The target is a CAP-Gly domain-containing protein from Bilateria, possibly a single domain of it.

Target sequence: MGKYNPEEAARREAEKKREEEEEENAVKKIAVNDRCLVSVPGQPVRKGQVMYVGKTEFKPGWWVGIKYDEPMGKNDGTVAGKQYFSCAPKYGGFVKPIHVEVGDFPEDDDLGLDDEL

Starting nanobody, numbered sequentially along the chain: DVQLVESGGGSVQAGGSLRLSCAASGKTFGIGTMGWFRQAPGKEREGVAAGSTTGSGTYYADSVKGRFTVSLDNAENTVYLQMNSLKPEDTALYYCAASRLGLEVALDPDYIDYWGQGTQVTVSS

Predicted complex (target, then binder):
Amino acid sequence: MGKYNPEEAARREAEKKREEEEEENAVKKIAVNDRCLVSVPGQPVRKGQVMYVGKTEFKPGWWVGIKYDEPMGKNDGTVAGKQYFSCAPKYGGFVKPIHVEVGDFPEDDDLGLDDEL
Amino acid sequence: DVQLVESGGGSVQAGGSLRLSCAASGKTFGIGTMGWFRQAPGKEREGVAAGSTTGSGTYYADSVKGRFTVSLDNAENTVYLQMNSLKPEDTALYYCAASRLGLEVALDPDYIDYWGQGTQVTVSS
């Protein structure tokens, strides 16, 4: 047997449950169709629309599926053969709820901006 | 607040077909999953079929695969259940259900945000 410690294993499992509960509370403020801003460390800030809120088969915990306004994602809403939502290729991505800010983030309208100028 | 109104239930002979409809009204923004649960007398409510509002993902209980088809009309906020090759064991009260969450978790009744009043389906042998 390796260096198994039942007390440390139990502590780790309790920490995972607390983190999952905190993520669950965070996703209560996020709904499908919400406009959002996605801020992942080391990456440009991206605007998009929430397309999925829930759990996935590819990784444990809570996830938010995003359709970005530009092709700044990794997928089309399908990951490892399972579809969570649908969008054009490279427009979809999954991020942790802590990286998602929902609010008044309208899609940029080049025609509207031209009209203002 | 969301209200779900089912219709299309009734009595049919074994082997027959029925189509259930459920229209959602009110603050339907944010619904990610719509579907159907059923409850026979003396039994627990169980998931039957559900679909994603933002993709083509569906779920079917093993007991109904190949016989039932769920479909969504997102423009009308309406979910349908086409039930073919009906059996007496399909007799139950059928509930429309909606969740803000994705299909993977919305199969658990604890994650359903809105329930309809139910529509009775009775299949005679």

All structures and binding outcomes here are computed, with a model scoring each interface, and none is measured.

## Step 1: Positions 55, 100 and 102

What happens if the binder changes glycine 55 to threonine, arginine 100 to lysine and glycine 102 to leucine? Gly55 in CDR2 grazes the target. In CDR3, Arg100 hydrogen-bonds to the backbone of target Val27 and Ile30, and Gly102 pairs its backbone with target Val53.

Prediction: Computed binding goes down sharply, and no reliable pose emerges. Lysine may be unable to reproduce arginine's spread of hydrogen bonds, though any of the substitutions could be responsible.

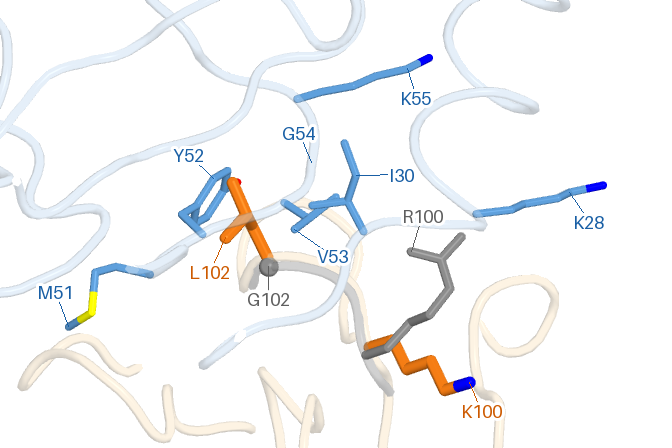
Arginine 100 to lysine and glycine 102 to leucine, overlaid on the earlier pose near target Lys28 and Val53, with old side chains gray, new ones orange and target residues blue. The close-ups each come from a single predicted structure, whose polar contacts are dashed; the description keeps to bonds found in a majority of the models.

## Step 2: Position 30

Gly30 in CDR1 lightly brushes target Ala31, Val32 and Asn33. How does glycine 30 to valine fare?

Prediction: It ranks far lower than the starting design and cannot be placed with confidence. The loop probably needs glycine's small size or backbone freedom.

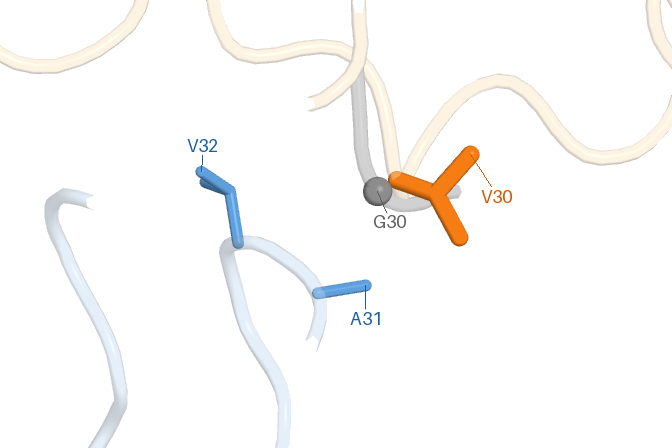
Glycine 30 to valine beside target Ala31 and Val32.

## Step 3: Positions 30, 52 and 100

What about glycine 30 to threonine, serine 52 to glutamate and arginine 100 to proline? Gly30 lies by target Val32, Ser52 in CDR2 just reaches target Tyr84, and Arg100 rests on target Lys28 while bonding to the nearby backbone.

Prediction: The variant is far inferior by the score, with no dependable pose. Proline cannot donate arginine's hydrogen bonds, and threonine branches like valine, so both are suspects.

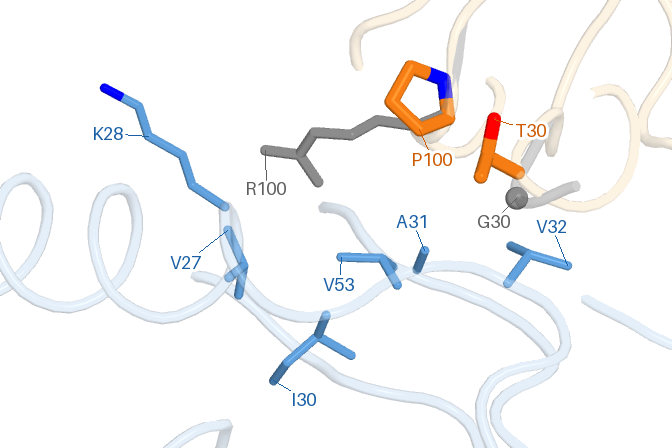
Arginine 100 to proline and glycine 30 to threonine, overlaid on the earlier pose near target Val27, Lys28 and Val32.

## Step 4: Position 55

Gly55 makes only faint contact with target Gln83, Phe85 and Ser86. What does glycine 55 to serine do?

Prediction: It scores above the starting design and becomes the current lead. Ser55 settles against target Gln83 and Phe85, and this packing may outweigh the loss of binder Ser56's backbone hydrogen bond to Gln83.

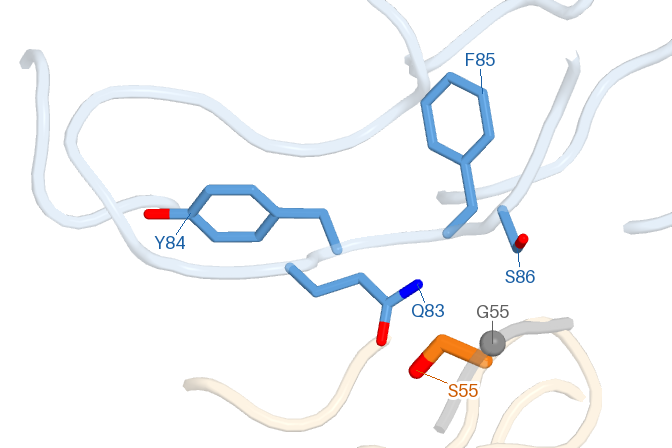
Glycine 55 to serine beside target Gln83 and Phe85.

## Step 5: Positions 32, 101 and 103

Leu101 in CDR3 lies against target Val53 and Trp62, while binder Gly32 and Leu103 skim target Val32 and Tyr52, respectively. What follows from glycine 32 to isoleucine, leucine 101 to valine and leucine 103 to alanine?

Prediction: Computed binding drops far below that of the current lead, and the pose is uncertain. Valine may be too short for the hydrophobic patch, or isoleucine may crowd CDR1.

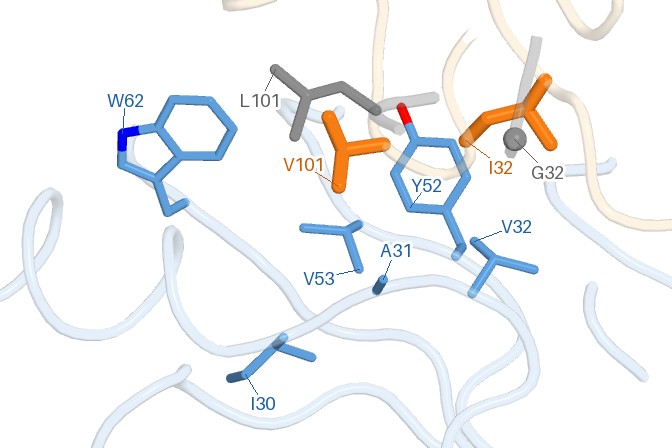
Leucine 101 to valine and glycine 32 to isoleucine near target Val32, Val53 and Trp62.

## Step 6: Position 111

Tyr111 in CDR3 leans on target Trp62. How does a different ring, tyrosine 111 to histidine, compare?

Prediction: The substitution is predicted to destabilize the complex greatly. His111 still meets Trp62, while binder Glu104 gains packing with target Lys82 and binder Phe29 loses target Asp34. These shifts hardly explain so large a drop, but a bigger, less polar ring may suit Trp62.

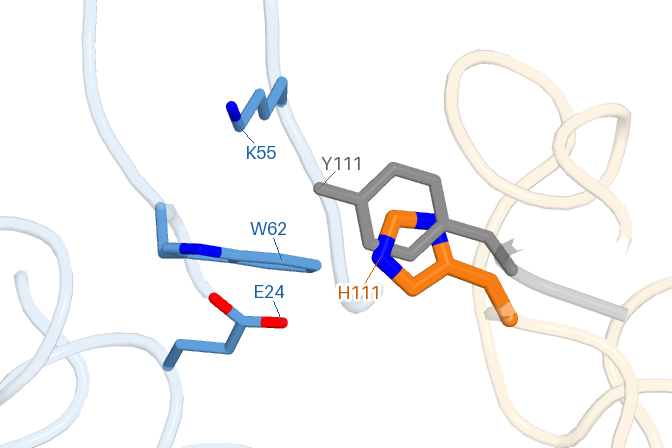
Tyrosine 111 to histidine among target Glu24, Lys55 and Trp62.

## Step 7: Position 56

Ser56 in CDR2 hydrogen-bonds to target Gln83. Where does serine 56 to glycine rank?

Prediction: It ranks lower than the current lead. Gly56 keeps no stable contact, although binder Arg100 picks up target Ala31. The lost hydroxyl or a looser loop could account for the decline.

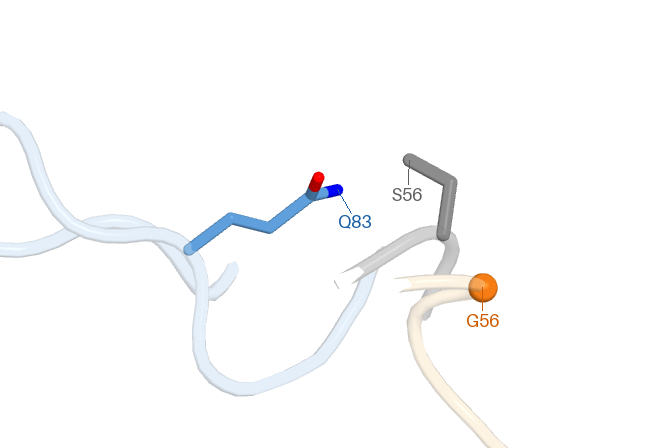
Serine 56 to glycine beside target Gln83.

## Step 8: Positions 32, 105 and 111

Binder Gly32 grazes target Val32, Val105 contacts target Lys55, and Tyr111 meets target Trp62. What comes of glycine 32 to tyrosine, valine 105 to leucine and tyrosine 111 to alanine?

Prediction: The design scores far below the current lead, without a trustworthy pose. Given step 6, removing the ring at 111 is a plausible cause, though it is not isolated here.

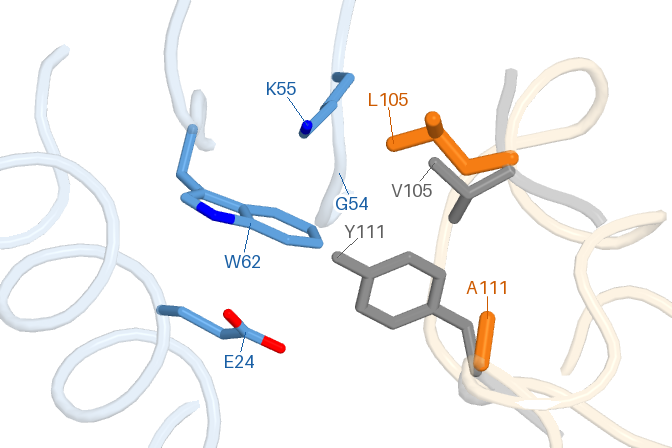
Valine 105 to leucine and tyrosine 111 to alanine, overlaid on the earlier pose near target Lys55 and Trp62.

## Step 9: Positions 102, 104 and 111

How do glycine 102 to serine, glutamate 104 to aspartate and tyrosine 111 to phenylalanine fare together? Gly102 bonds to target Val53, and Tyr111 touches target Trp62. Glu104 forms a salt bridge with target Lys82 and lies against target Lys55, near the like-charged Glu57.

Prediction: Computed binding goes down. Ser102 keeps the backbone bond and adds another to Val53, and Phe111 stays on Trp62. Asp104 hydrogen-bonds to target Tyr52 but gives up the salt bridge, and binder Thr54 loses its backbone bond to target Ser86. Those losses may outweigh the gains.

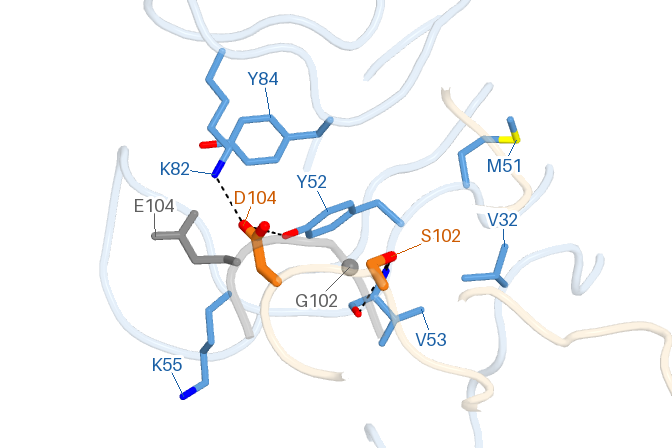
Glutamate 104 to aspartate and glycine 102 to serine near target Tyr52, Val53 and Lys82.

## Step 10: Positions 31, 32 and 101

Binder Ile31 and Gly32 scarcely reach target Val32, while Leu101 covers target Val53 and Trp62. What is the effect of isoleucine 31 to tryptophan, glycine 32 to isoleucine and leucine 101 to valine?

Prediction: The variant ranks far lower, and its placement is unresolved. It shares Ile32 and Val101 with step 5, which casts suspicion on that pair without separating them.

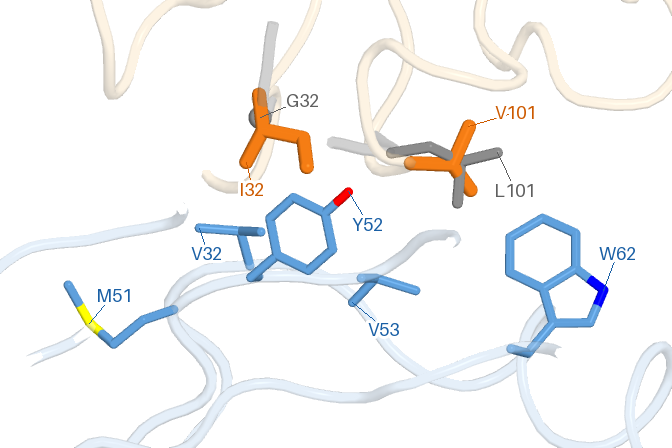
Leucine 101 to valine and glycine 32 to isoleucine beside target Val32, Tyr52, Val53 and Trp62.

## Step 11: Position 30

Gly30 sits at the edge of target Ala31, Val32 and Asn33. What does glycine 30 to phenylalanine bring?

Prediction: It is far inferior to the current lead by the score. Phe30 packs against target Ala31, Asn33 and Asp34, but binder Phe29 loses Asp34. The new ring may disturb its neighbour or the loop's shape, so added contact need not help.

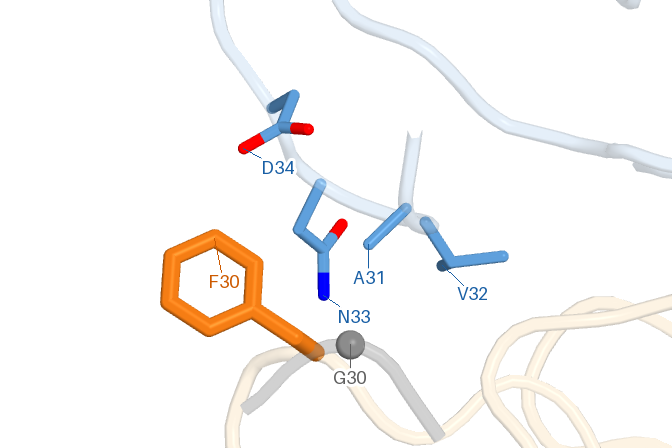
Glycine 30 to phenylalanine beside target Ala31, Asn33 and Asp34.

## Step 12: Positions 29, 57 and 101

Phe29 in CDR1 rests on target Asn33 and Asp34, Gly57 in CDR2 brushes target Gln83, and Leu101 contacts target Val53 and Trp62. What about phenylalanine 29 to histidine, glycine 57 to arginine and leucine 101 to tyrosine?

Prediction: Computed binding goes up, and all three enter the current lead. His29 stays on Asn33 and hydrogen-bonds to Asp34, plausibly a better match for this polar patch. Arg57 lies along target Lys82 and Gln83 despite the lysine's like charge, and Tyr101 retains leucine's partners. No single substitution can take the credit.

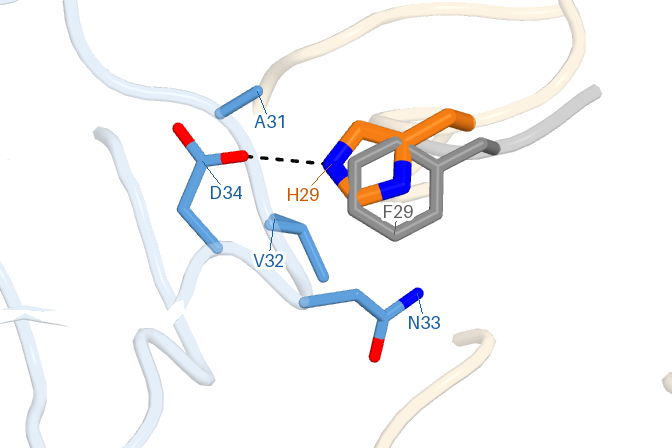
Phenylalanine 29 to histidine beside target Asn33 and Asp34.

## Step 13: Position 100

Arg100 now hydrogen-bonds to the backbone of target Val27, Lys28 and Ile30. How does arginine 100 to tryptophan compare?

Prediction: It is predicted to destabilize the complex severely, leaving no credible pose. Arginine's flexible reach and guanidinium group probably suit the carbonyls at this helix end as a rigid ring cannot.

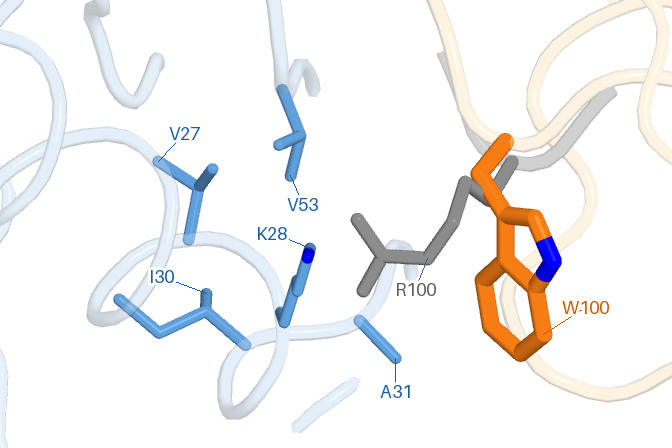
Arginine 100 to tryptophan, overlaid on the earlier pose near target Val27, Lys28 and Ile30.

## Step 14: Positions 29, 30 and 56

His29 bonds to target Asp34, Gly30 now pairs its backbone with target Val32, and Ser56 only skims target Gln83. What follows from histidine 29 to tyrosine, glycine 30 to arginine and serine 56 to glycine?

Prediction: The variant scores far below the current lead. Arg30 forms a salt bridge with Asp34, Tyr29 bonds through its backbone to target Asn33, and Gly56 has no lasting contact. The Val32 pairing disappears, as do binder Arg100's bonds to target Val27 and Ile30, which may cost more than the salt bridge returns.

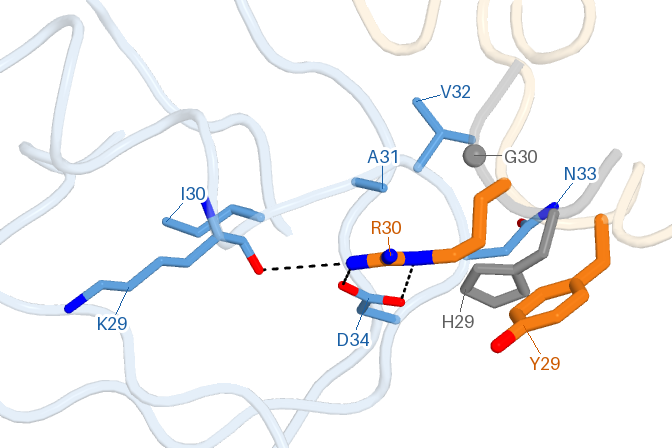
Glycine 30 to arginine and histidine 29 to tyrosine near target Lys29, Asn33 and Asp34.

## Step 15: Positions 52, 55 and 56

In CDR2, Ser52 grazes target Tyr84, Ser55 sits against target Gln83 and Phe85, and Ser56 just reaches Gln83. What do serine 52 to leucine, serine 55 to glycine and serine 56 to threonine yield?

Prediction: The design ranks higher and becomes the current lead. Leu52 nestles against target Tyr52 and Tyr84, Thr56 bonds to Gln83 through backbone and side chain, and Gly55 returns to faint contact. Binder Arg57 gains a backbone bond to Gln83, and Tyr111 a hydrogen bond to target Glu24. Although serine helps in step 4, glycine may let this altered loop settle differently; the three effects are not separated.

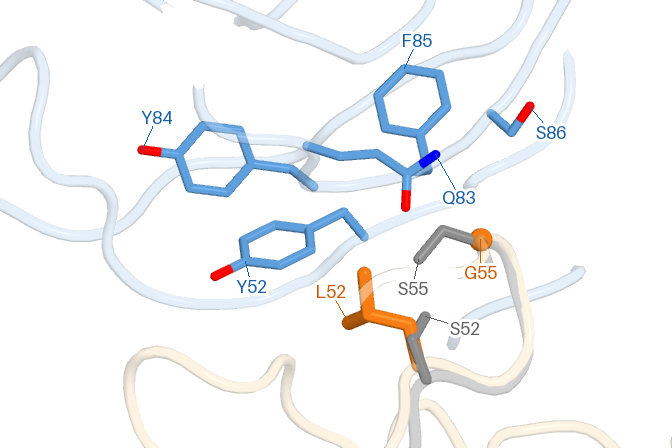
Serine 55 to glycine and serine 52 to leucine near target Tyr52, Gln83 and Tyr84.

## What the predictions favor

The best design comes from step 15 and ranks far above the start, with a confidently modelled interface. It carries His29, Leu52, Thr56, Arg57 and Tyr101, with position 55 back to glycine.

Final sequence: DVQLVESGGGSVQAGGSLRLSCAASGKTHGIGTMGWFRQAPGKEREGVAAGLTTGTRTYYADSVKGRFTVSLDNAENTVYLQMNSLKPEDTALYYCAASRYGLEVALDPDYIDYWGQGTQVTVSS

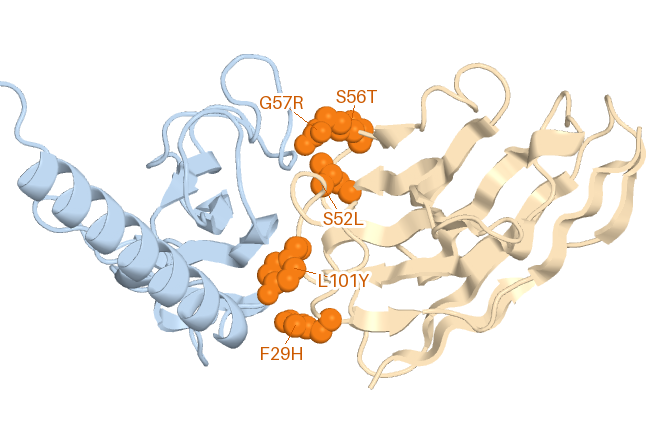
The final complex, with the target pale blue, the binder pale orange and side chains that differ from the start as orange spheres.

In CDR3, the predictions favor arginine at 100 for the target backbone around Lys28, and large aromatic rings at 101 and 111 against target Trp62. The best design also keeps Gly102 paired with target Val53, Val105 against target Lys55, and a glutamate at 104 long enough to reach target Lys82.

In CDR2, they favor a hydrophobic residue at 52 against the target's tyrosines, Thr54 on target Met51, and hydrogen bonds from 56 and 57 to target Gln83. In CDR1, they favor a polar ring at 29 facing target Asp34, followed by glycine. The support for 29, 52, 57 and 101 comes only from grouped substitutions.

The clearest things to avoid are a side chain at binder position 30, tryptophan at 100, histidine at 111 and glycine at 56. Bulk at 32 and valine at 101 also look unfavorable, though they appear only in combinations.